# Substitutions in a nanobody against a winged helix-turn-helix protein

The target is a winged helix-turn-helix domain-containing protein from Bacteroidales, possibly just one domain of it.

Target sequence: MVRLSINDKAYRIWQLLIDEKCMSVQGIAAHTYYEKEHVLLSLGWLIRENLVVLHDDDGVLLAELVTPISEKYY

Starting nanobody, numbered sequentially like the target: QVQLQESGGGLVQAGGSLRLSCAASGSNVSNFVFGWYRQAPGKEREQVAGISRSDFPLYADSVKGRFTISRDNDTVYLQMNSLKPEDTAVYYCAAYEIDTDYGELIDDYWGQGTQVTVSS

Here is the predicted structure of the unmutated complex.
């Protein structure tokens, strides 16, 4: 049950990031109304599945959808 | 070196079905994430489906329940059922390789696209 709930949230966050491309953890929580802890667990799953990457920008965690680009950062 | 080749596009009546294929040639593509994208004239490209490194399928709400993504090692499929005129677009296959330790994109690949036209 808990795992299904986290998978459902991860799926919803992935769908949100299709449109938004990159969002802070706080922004995701505000948009979805999910608890921050559940957002982080869902992002962990998405990262392990290679669907999302995280950036740490001065202590702000930003989640970015993996998209096809010909160049990476740098 | 990885190459992606889409096939299966064409003209179909509304309510019909098409099956798109994306053949990935190259070594070690089984760990890649794949996605299907579409771009209609005058619109931004949008992702409609993705399949994770462990073959978990994900869909945009606009196609959920109608489209099915699947993978057979080196070929990714998009089964498109109950097609609507608004599904008309060029459909692109994309593949991604990510460094799981650092969460960085290693490489990405695109197909050339296949046209899907749904007539009313």
């Amino acid at each position: 049950m808990v795992r299904l709930s986290i998978n459902d949230k991860a799926y919803r966050i992935w769908q949100l990031l299709i449109d938004e491309k990159c969002m802070s953890v706080q922004g995701i929580a505000a948009h979805t109304y999910y608890e921050k802890e559940h957002v982080l667990l869902s992002l962990g799953w998405l990262i392990r599945e290679n669907l999302v990457v995280l950036h740490d920008d001065d202590g702000v965690l930003l989640a970015e959808l993996v998209t096809p680009i010909s160049e990476k950062y740098y | 070196q990885v190459q992606l080749q889409e096939s299966g596009g064409g003209l179909v009546q509304a309510g019909g079905s098409l099956r798109l294929s994306c053949a990935a040639s190259g070594s070690n593509v089984s760990n890649f994430v794949f996605g299907w994208y579409r771009q209609a004239p005058g619109k931004e490209r949008e992702q409609v489906a993705g399949i994770s490194r462990s073959d978990f399928p994900l869909y945009a709400d606009s196609v959920k329940g109608r489209f099915t993504i699947s993978r057979d090692n080196d070929t990714v499929y998009l089964q498109m059922n109950s097609l609507k005129p608004e599904d008309t677009a060029v459909y692109y296959c994309a593949a991604y390789e990510i460094d799981t330790d650092y969460g960085e994109l290693i490489d990405d690949y695109w197909g050339q696209g296949t046209q899907v036209t749904v007539s009313s």

All structures and outcomes here are computed predictions, untested by experiment.

## CDR2 and the target's helices

The first mutant puts G50A and F56I into CDR2 of the starting design, our current lead, and predicted binding drops. Binder G50 only grazes target W14, while binder F56 rests against the helical target residues Y11 and W45. The mutant cannot be placed reliably on the target, so its new contacts are unknown, and either substitution could be responsible.

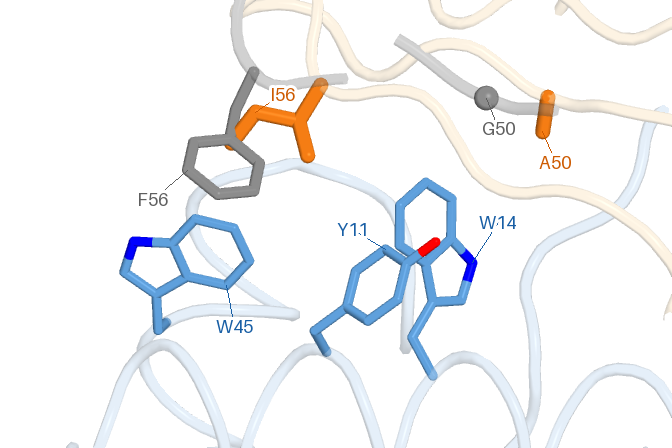
F56I and G50A near target Y11, W14 and W45, with old side chains gray, new ones orange and target residues blue. Throughout, dashed lines are the polar contacts of just the one model drawn; the text follows the consensus of the predictions, so the two can differ.

The binder next receives F56I alone, and the modelled result is impaired binding. Again no dependable pose emerges, so this substitution is enough to do harm. Isoleucine is hydrophobic, but it probably cannot replace the broad, flat face that phenylalanine offers to two aromatic neighbours.

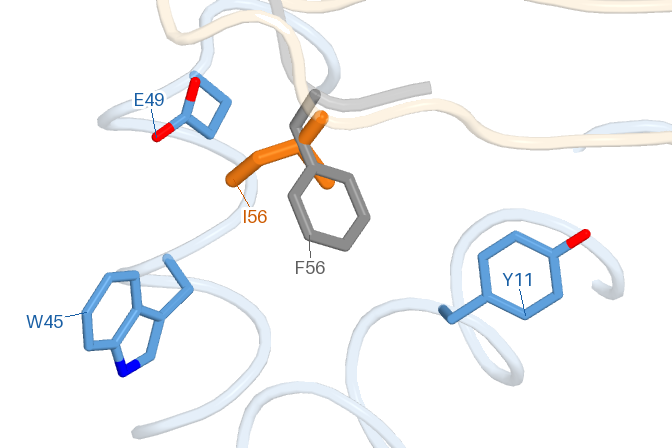
F56I with target Y11, W45 and E49.

## The CDR3 and CDR2 ends of the interface

The I98S, D108F mutant, altered in CDR3, is predicted to bind more tightly than the current lead. Binder I98 lay against target N50 and V66, whereas serine hydrogen bonds to N50. Binder D108 touched target P68 and I69 and bonded to the I69 backbone. Phenylalanine gives up that bond but covers V66, T67 and P68, and binder framework residue Y37 now reaches I69. A polar partner for asparagine and a ring for a largely nonpolar loop both make chemical sense, though their contributions cannot be separated. Both are carried forward.

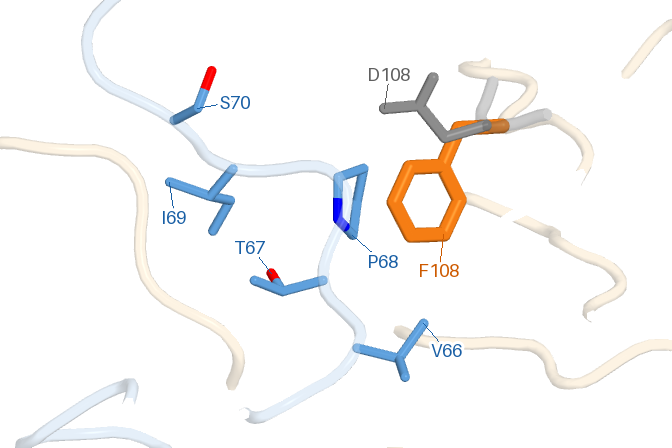
D108F with target V66, T67, P68, I69 and S70.

Should the binder also carry Y59L in CDR2, its affinity is expected to rise. Position 59 hydrogen bonds to target Y11 and Q15 through its backbone, which leucine does just as tyrosine did. Binder D61 actually loses its bond to Q15, so the contacts do not explain the gain. L59 joins the current lead.

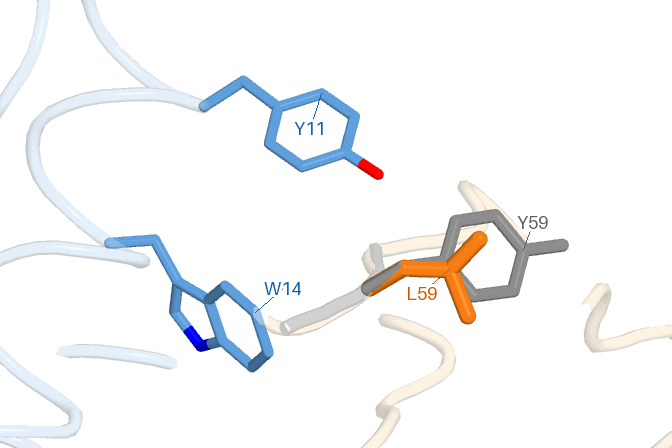
Y59L with target Y11 and W14.

Under F56I, D99S and F108Q, the modelled interface becomes much weaker. No convincing complex forms. The mutant removes the binder rings facing target Y11 and W45 and the V66–P68 loop, while CDR3 residue D99 had only brushed target N50. F56I is already a known liability, so this says little about the other two substitutions.

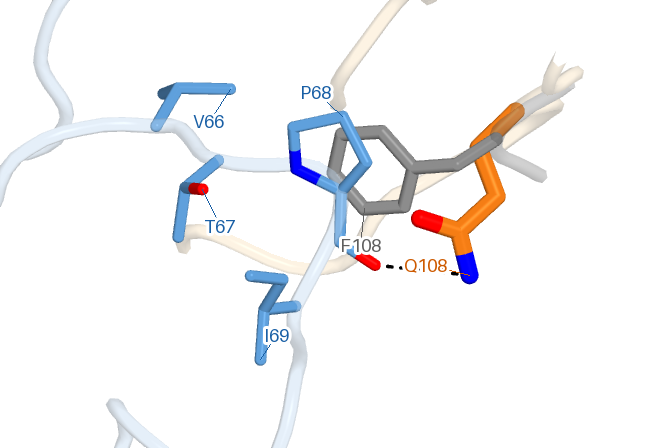
F108Q with target V66, T67, P68 and I69.

The S98F, F108E mutant's predicted affinity decreases sharply. Its binding geometry is uncertain. Phenylalanine at binder position 98 cannot make serine's side-chain hydrogen bond to target N50, and glutamate at 108 brings a charge to the mostly nonpolar V66–P68 stretch. Either mismatch could account for the loss.

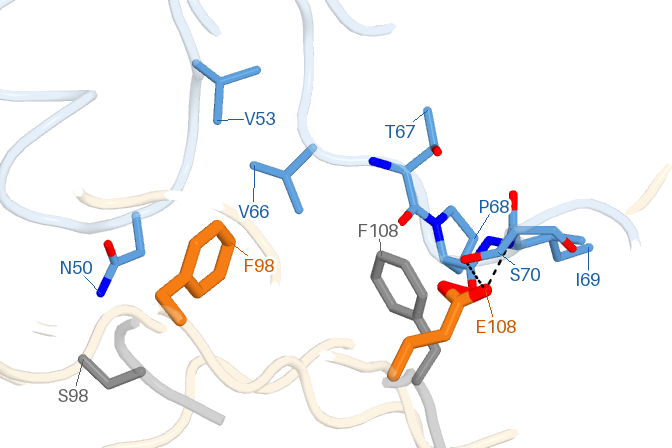
F108E and S98F with target N50, V53 and V66 through S70.

## CDR2 around target E49 and W45

With R53S and L59Y in CDR2, binding falls steeply, according to the model. Binder R53 lies along target R48, E49 and N50, hydrogen bonding to the backbones of R48 and E49. Serine makes only glancing contact with E49 and N50. Binder S54 also loses its backbone bond to E49, and F56 leaves Y11, although the D61 bond to target Q15 returns and S98 settles against N50. Reverting to Y59 undoes an earlier gain, but the local losses suggest that arginine's reach matters too, despite the like charge of nearby R48.

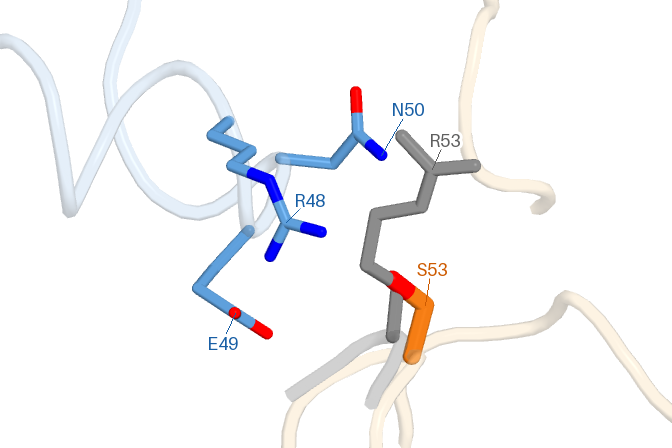
R53S with target R48, E49 and N50.

F56I is now made alone in the current lead, and what follows in the prediction is severe impairment. This time there is a pose to inspect. Isoleucine keeps contact with target W45 but not Y11, and binder R53 loses its backbone bond to target E49. The phenyl ring appears to bridge the two aromatics and help seat the neighbouring part of CDR2.

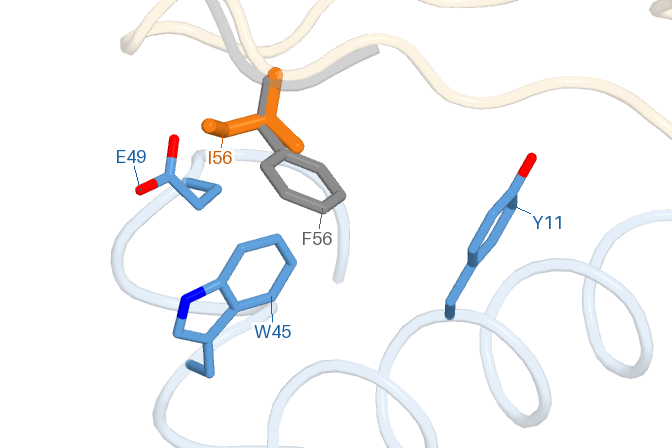
F56I with target Y11, W45 and E49.

## CDR3 and its neighbours around target N50

The CDR3 mutant Y102V, F108P is expected to bind far less tightly than the current lead. The model finds no trustworthy arrangement for it. Binder Y102 had only a marginal contact with target V53, whereas F108 covered V66, T67 and P68. Proline removes that ring and restricts the backbone, making it the likelier culprit, though it is not tested alone.

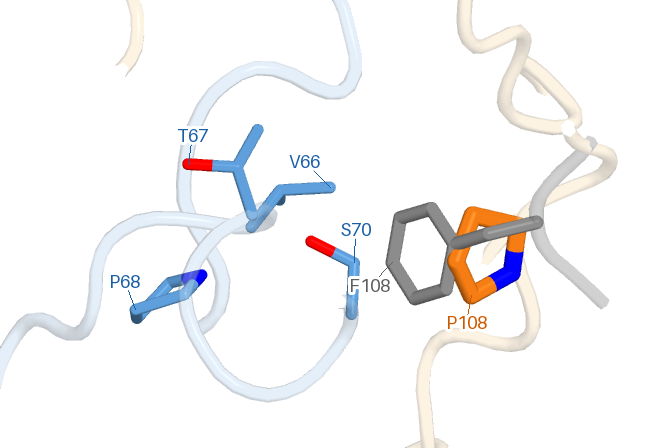
F108P with target V66, T67, P68 and S70.

Should the binder carry S52F, Y96L and S98T, its predicted affinity falls a long way. In CDR2, S52 hydrogen bonds to target E49 and nestles against L51. In CDR3, Y96 now bonds to the target N50 backbone and touches N50 and V66, while S98 also bonds to N50. The mutant has no well-defined pose. Phenylalanine and leucine lack the original hydroxyls, and threonine keeps one but adds bulk, so several explanations remain open.

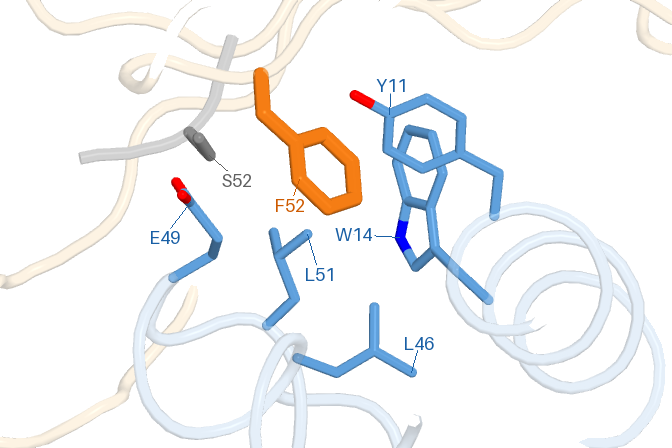
S52F with target Y11, W14, L46, E49 and L51.

Under F56L and S98D, the computed interface becomes far weaker. The binder is not placed with any certainty. Leucine, like isoleucine, offers no ring to target Y11 and W45, and aspartate puts a charge where serine bonded to target N50, next to the acidic E49. Both are plausible causes.

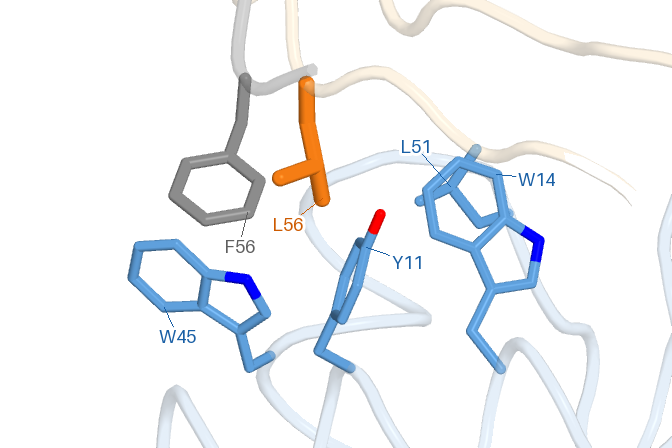
F56L with target Y11, W14, W45 and L51.

The Y96K mutant's modelled affinity decreases greatly. No reliable pose remains, and here a single substitution is responsible. Binder Y96 combines a hydrogen bond to the target N50 backbone with contact against N50 and V66. Lysine can donate hydrogen bonds, but a flexible, charged chain is probably a poor stand-in for a rigid ring beside valine.

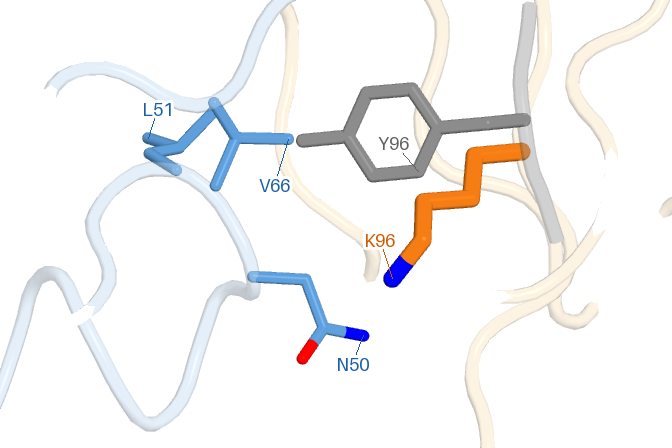
Y96K with target N50, L51 and V66.

With G50Y, F56Y and Y96T, predicted binding drops heavily. The complex is too uncertain to read. Tyrosine at binder position 50 adds considerable bulk beside target W14, and threonine at 96 may be too short to span target N50 and V66. F56Y preserves the ring facing Y11 and W45, but in this company we cannot tell whether its hydroxyl is tolerated.

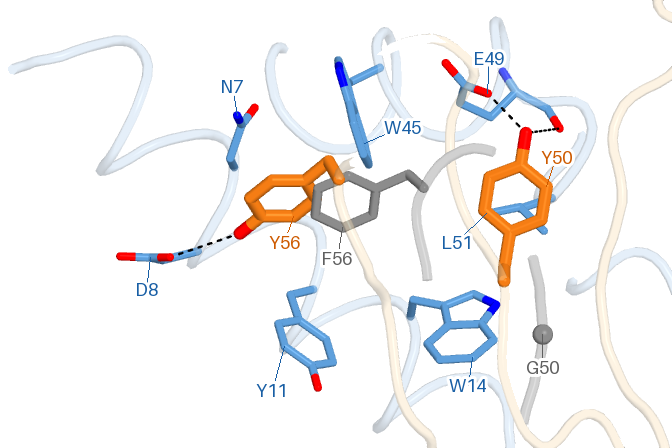
F56Y and G50Y with target N7, D8, Y11, W14, W45, E49 and L51.

The binder is changed by V33L, S54H and S98H, and the computed consequence is a major loss of binding. V33, in CDR1, sits just within reach of target E49, N50 and L51. Binder S54 bonds to E49 through both backbone and side chain, and S98 bonds to N50. All three replacements are larger, so crowding is a reasonable guess, but there is no credible pose to confirm it.

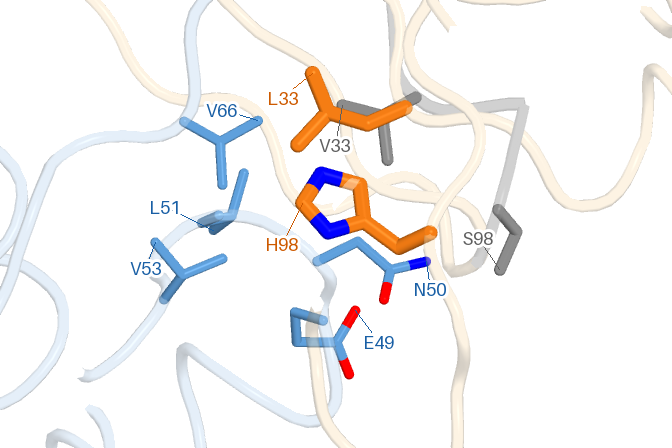
V33L and S98H with target E49, N50, L51, V53 and V66.

Taken alone, V33F is predicted to bind less tightly than the current lead. The ring makes fuller contact with target N50, and binder Y96 gains contact with target P68. However, binder R53 and Y96 lose their bonds to the backbones of target R48 and N50, respectively, and F108 slips off V66. The added bulk seems to buy one contact by disturbing its neighbours.

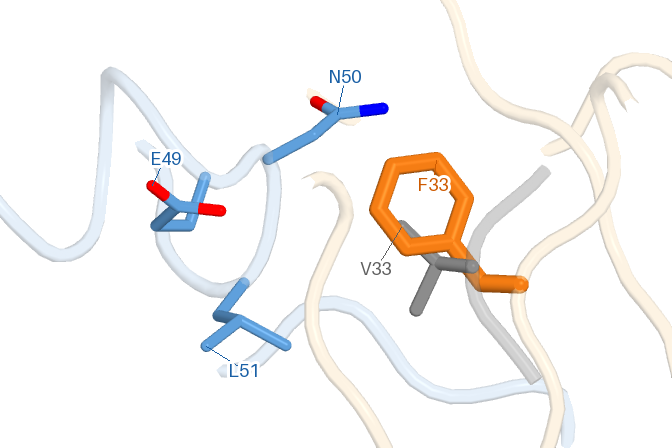
V33F with target E49, N50 and L51.

## The periphery and the aromatic patches

Should the binder carry N28D in CDR1 with E104P and D107N in CDR3, its affinity is expected to rise. None of these positions contacts the target consistently, before or after, and the only new contact is binder S98 resting against target N50. Proline might stiffen CDR3, or the altered charges might help, but the contacts do not establish a cause. All three substitutions enter the current lead.

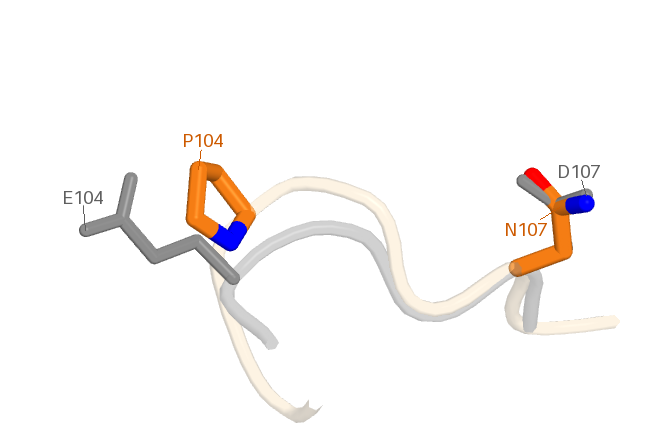
E104P and D107N, with no target residue close enough to be drawn.

Under F56I and Y102S, the predicted interface becomes much weaker. Isoleucine once more holds target W45 without reaching Y11. Binder position 102 loses its faint contact, now with target I47, and S98 no longer rests against N50. The behaviour of F56I alone could explain this result, leaving the effect of Y102S unresolved.

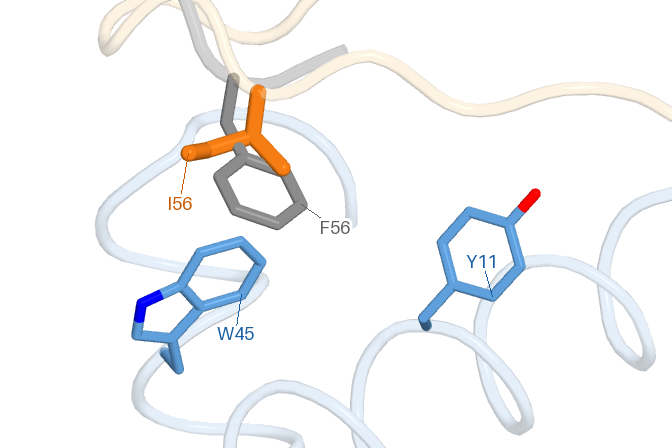
F56I with target Y11 and W45.

The R53S, L59Y, F108A mutant's computed affinity decreases steeply. The binder shifts on the target. S53 scarcely reaches target E49, and Y59 keeps its backbone bond to Q15 but not Y11. A108 retains P68 and gains a backbone bond to I69, but gives up V66 and T67. Binder P104 finds target E64 and T67, and D61 regains Q15. Meanwhile binder Y37 leaves I69, S52 leaves L51, and S54 loses its backbone bond to E49. The new contacts apparently cannot compensate for loosening both ends of the interface.

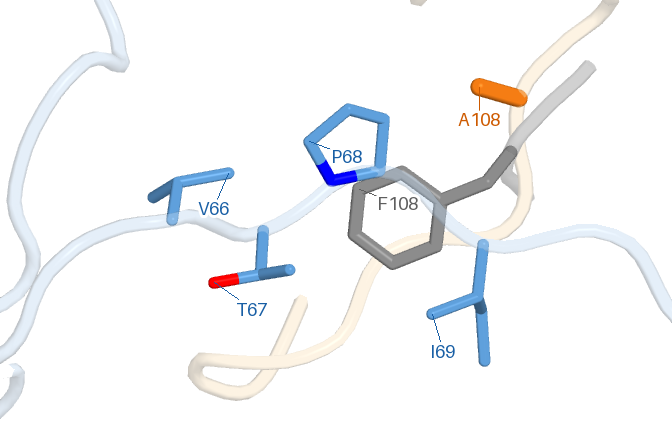
F108A with target V66, T67, P68 and I69.

With V33I, F56L and L58P, binding plunges in the model. No stable placement is found. Binder V33 touched target N50, while F56 and L58 together covered target Y11, W14, W45 and L51. Losing the ring and putting proline into CDR2 could dismantle this hydrophobic cluster, though no substitution is isolated.

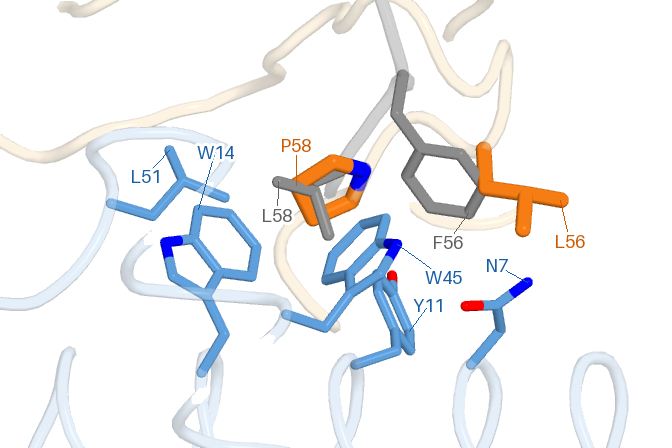
L58P and F56L with target N7, Y11, W14, W45 and L51.

## The whole interface

The best design carries N28D, Y59L, I98S, E104P, D107N and D108F. It is predicted to bind far better than the starting nanobody, with moderate confidence in the modelled interface.

Final sequence: QVQLQESGGGLVQAGGSLRLSCAASGSDVSNFVFGWYRQAPGKEREQVAGISRSDFPLLADSVKGRFTISRDNDTVYLQMNSLKPEDTAVYYCAAYESDTDYGPLINFYWGQGTQVTVSS

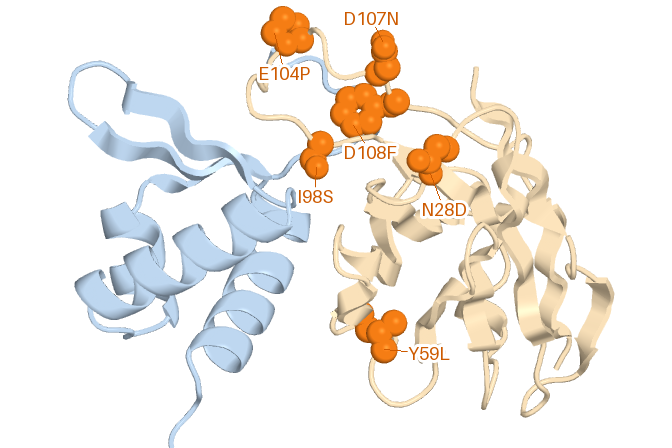
The final complex, with the target pale blue, the binder pale orange and side chains that differ from the start as orange spheres.

The predictions favor a binder that covers two largely hydrophobic patches and hydrogen bonds to the polar residues between them. On the first patch, target Y11, W14, W45 and L51 are met by binder F56 and L58, with framework Q47 also against W14. The ring at 56 is the best-supported requirement. Leucine is preferred to tyrosine at binder position 59, although its hydrogen bonds come from the backbone.

The second patch, the target's V66–I69 loop, is covered by binder Y96 and F108 along with framework Y37 and W110. Tyrosine suits position 96, probably because it touches V66 while bonding to the N50 backbone. Phenylalanine is favored at 108, though it is only tested alongside other changes.

Between the patches, target E49 and N50 appear to suit the small hydroxyl side chains of binder S52, S54 and S98, with the long R53 lying across both and a compact V33 alongside. The serine and arginine preferences are tentative because they come from combined substitutions.

The predictions argue against isoleucine at binder position 56, lysine at 96 and phenylalanine at 33, and less directly against crowding E49 and N50 or stripping the ring from 108. They also favor exploring loop positions outside the contact surface while leaving these core interactions intact.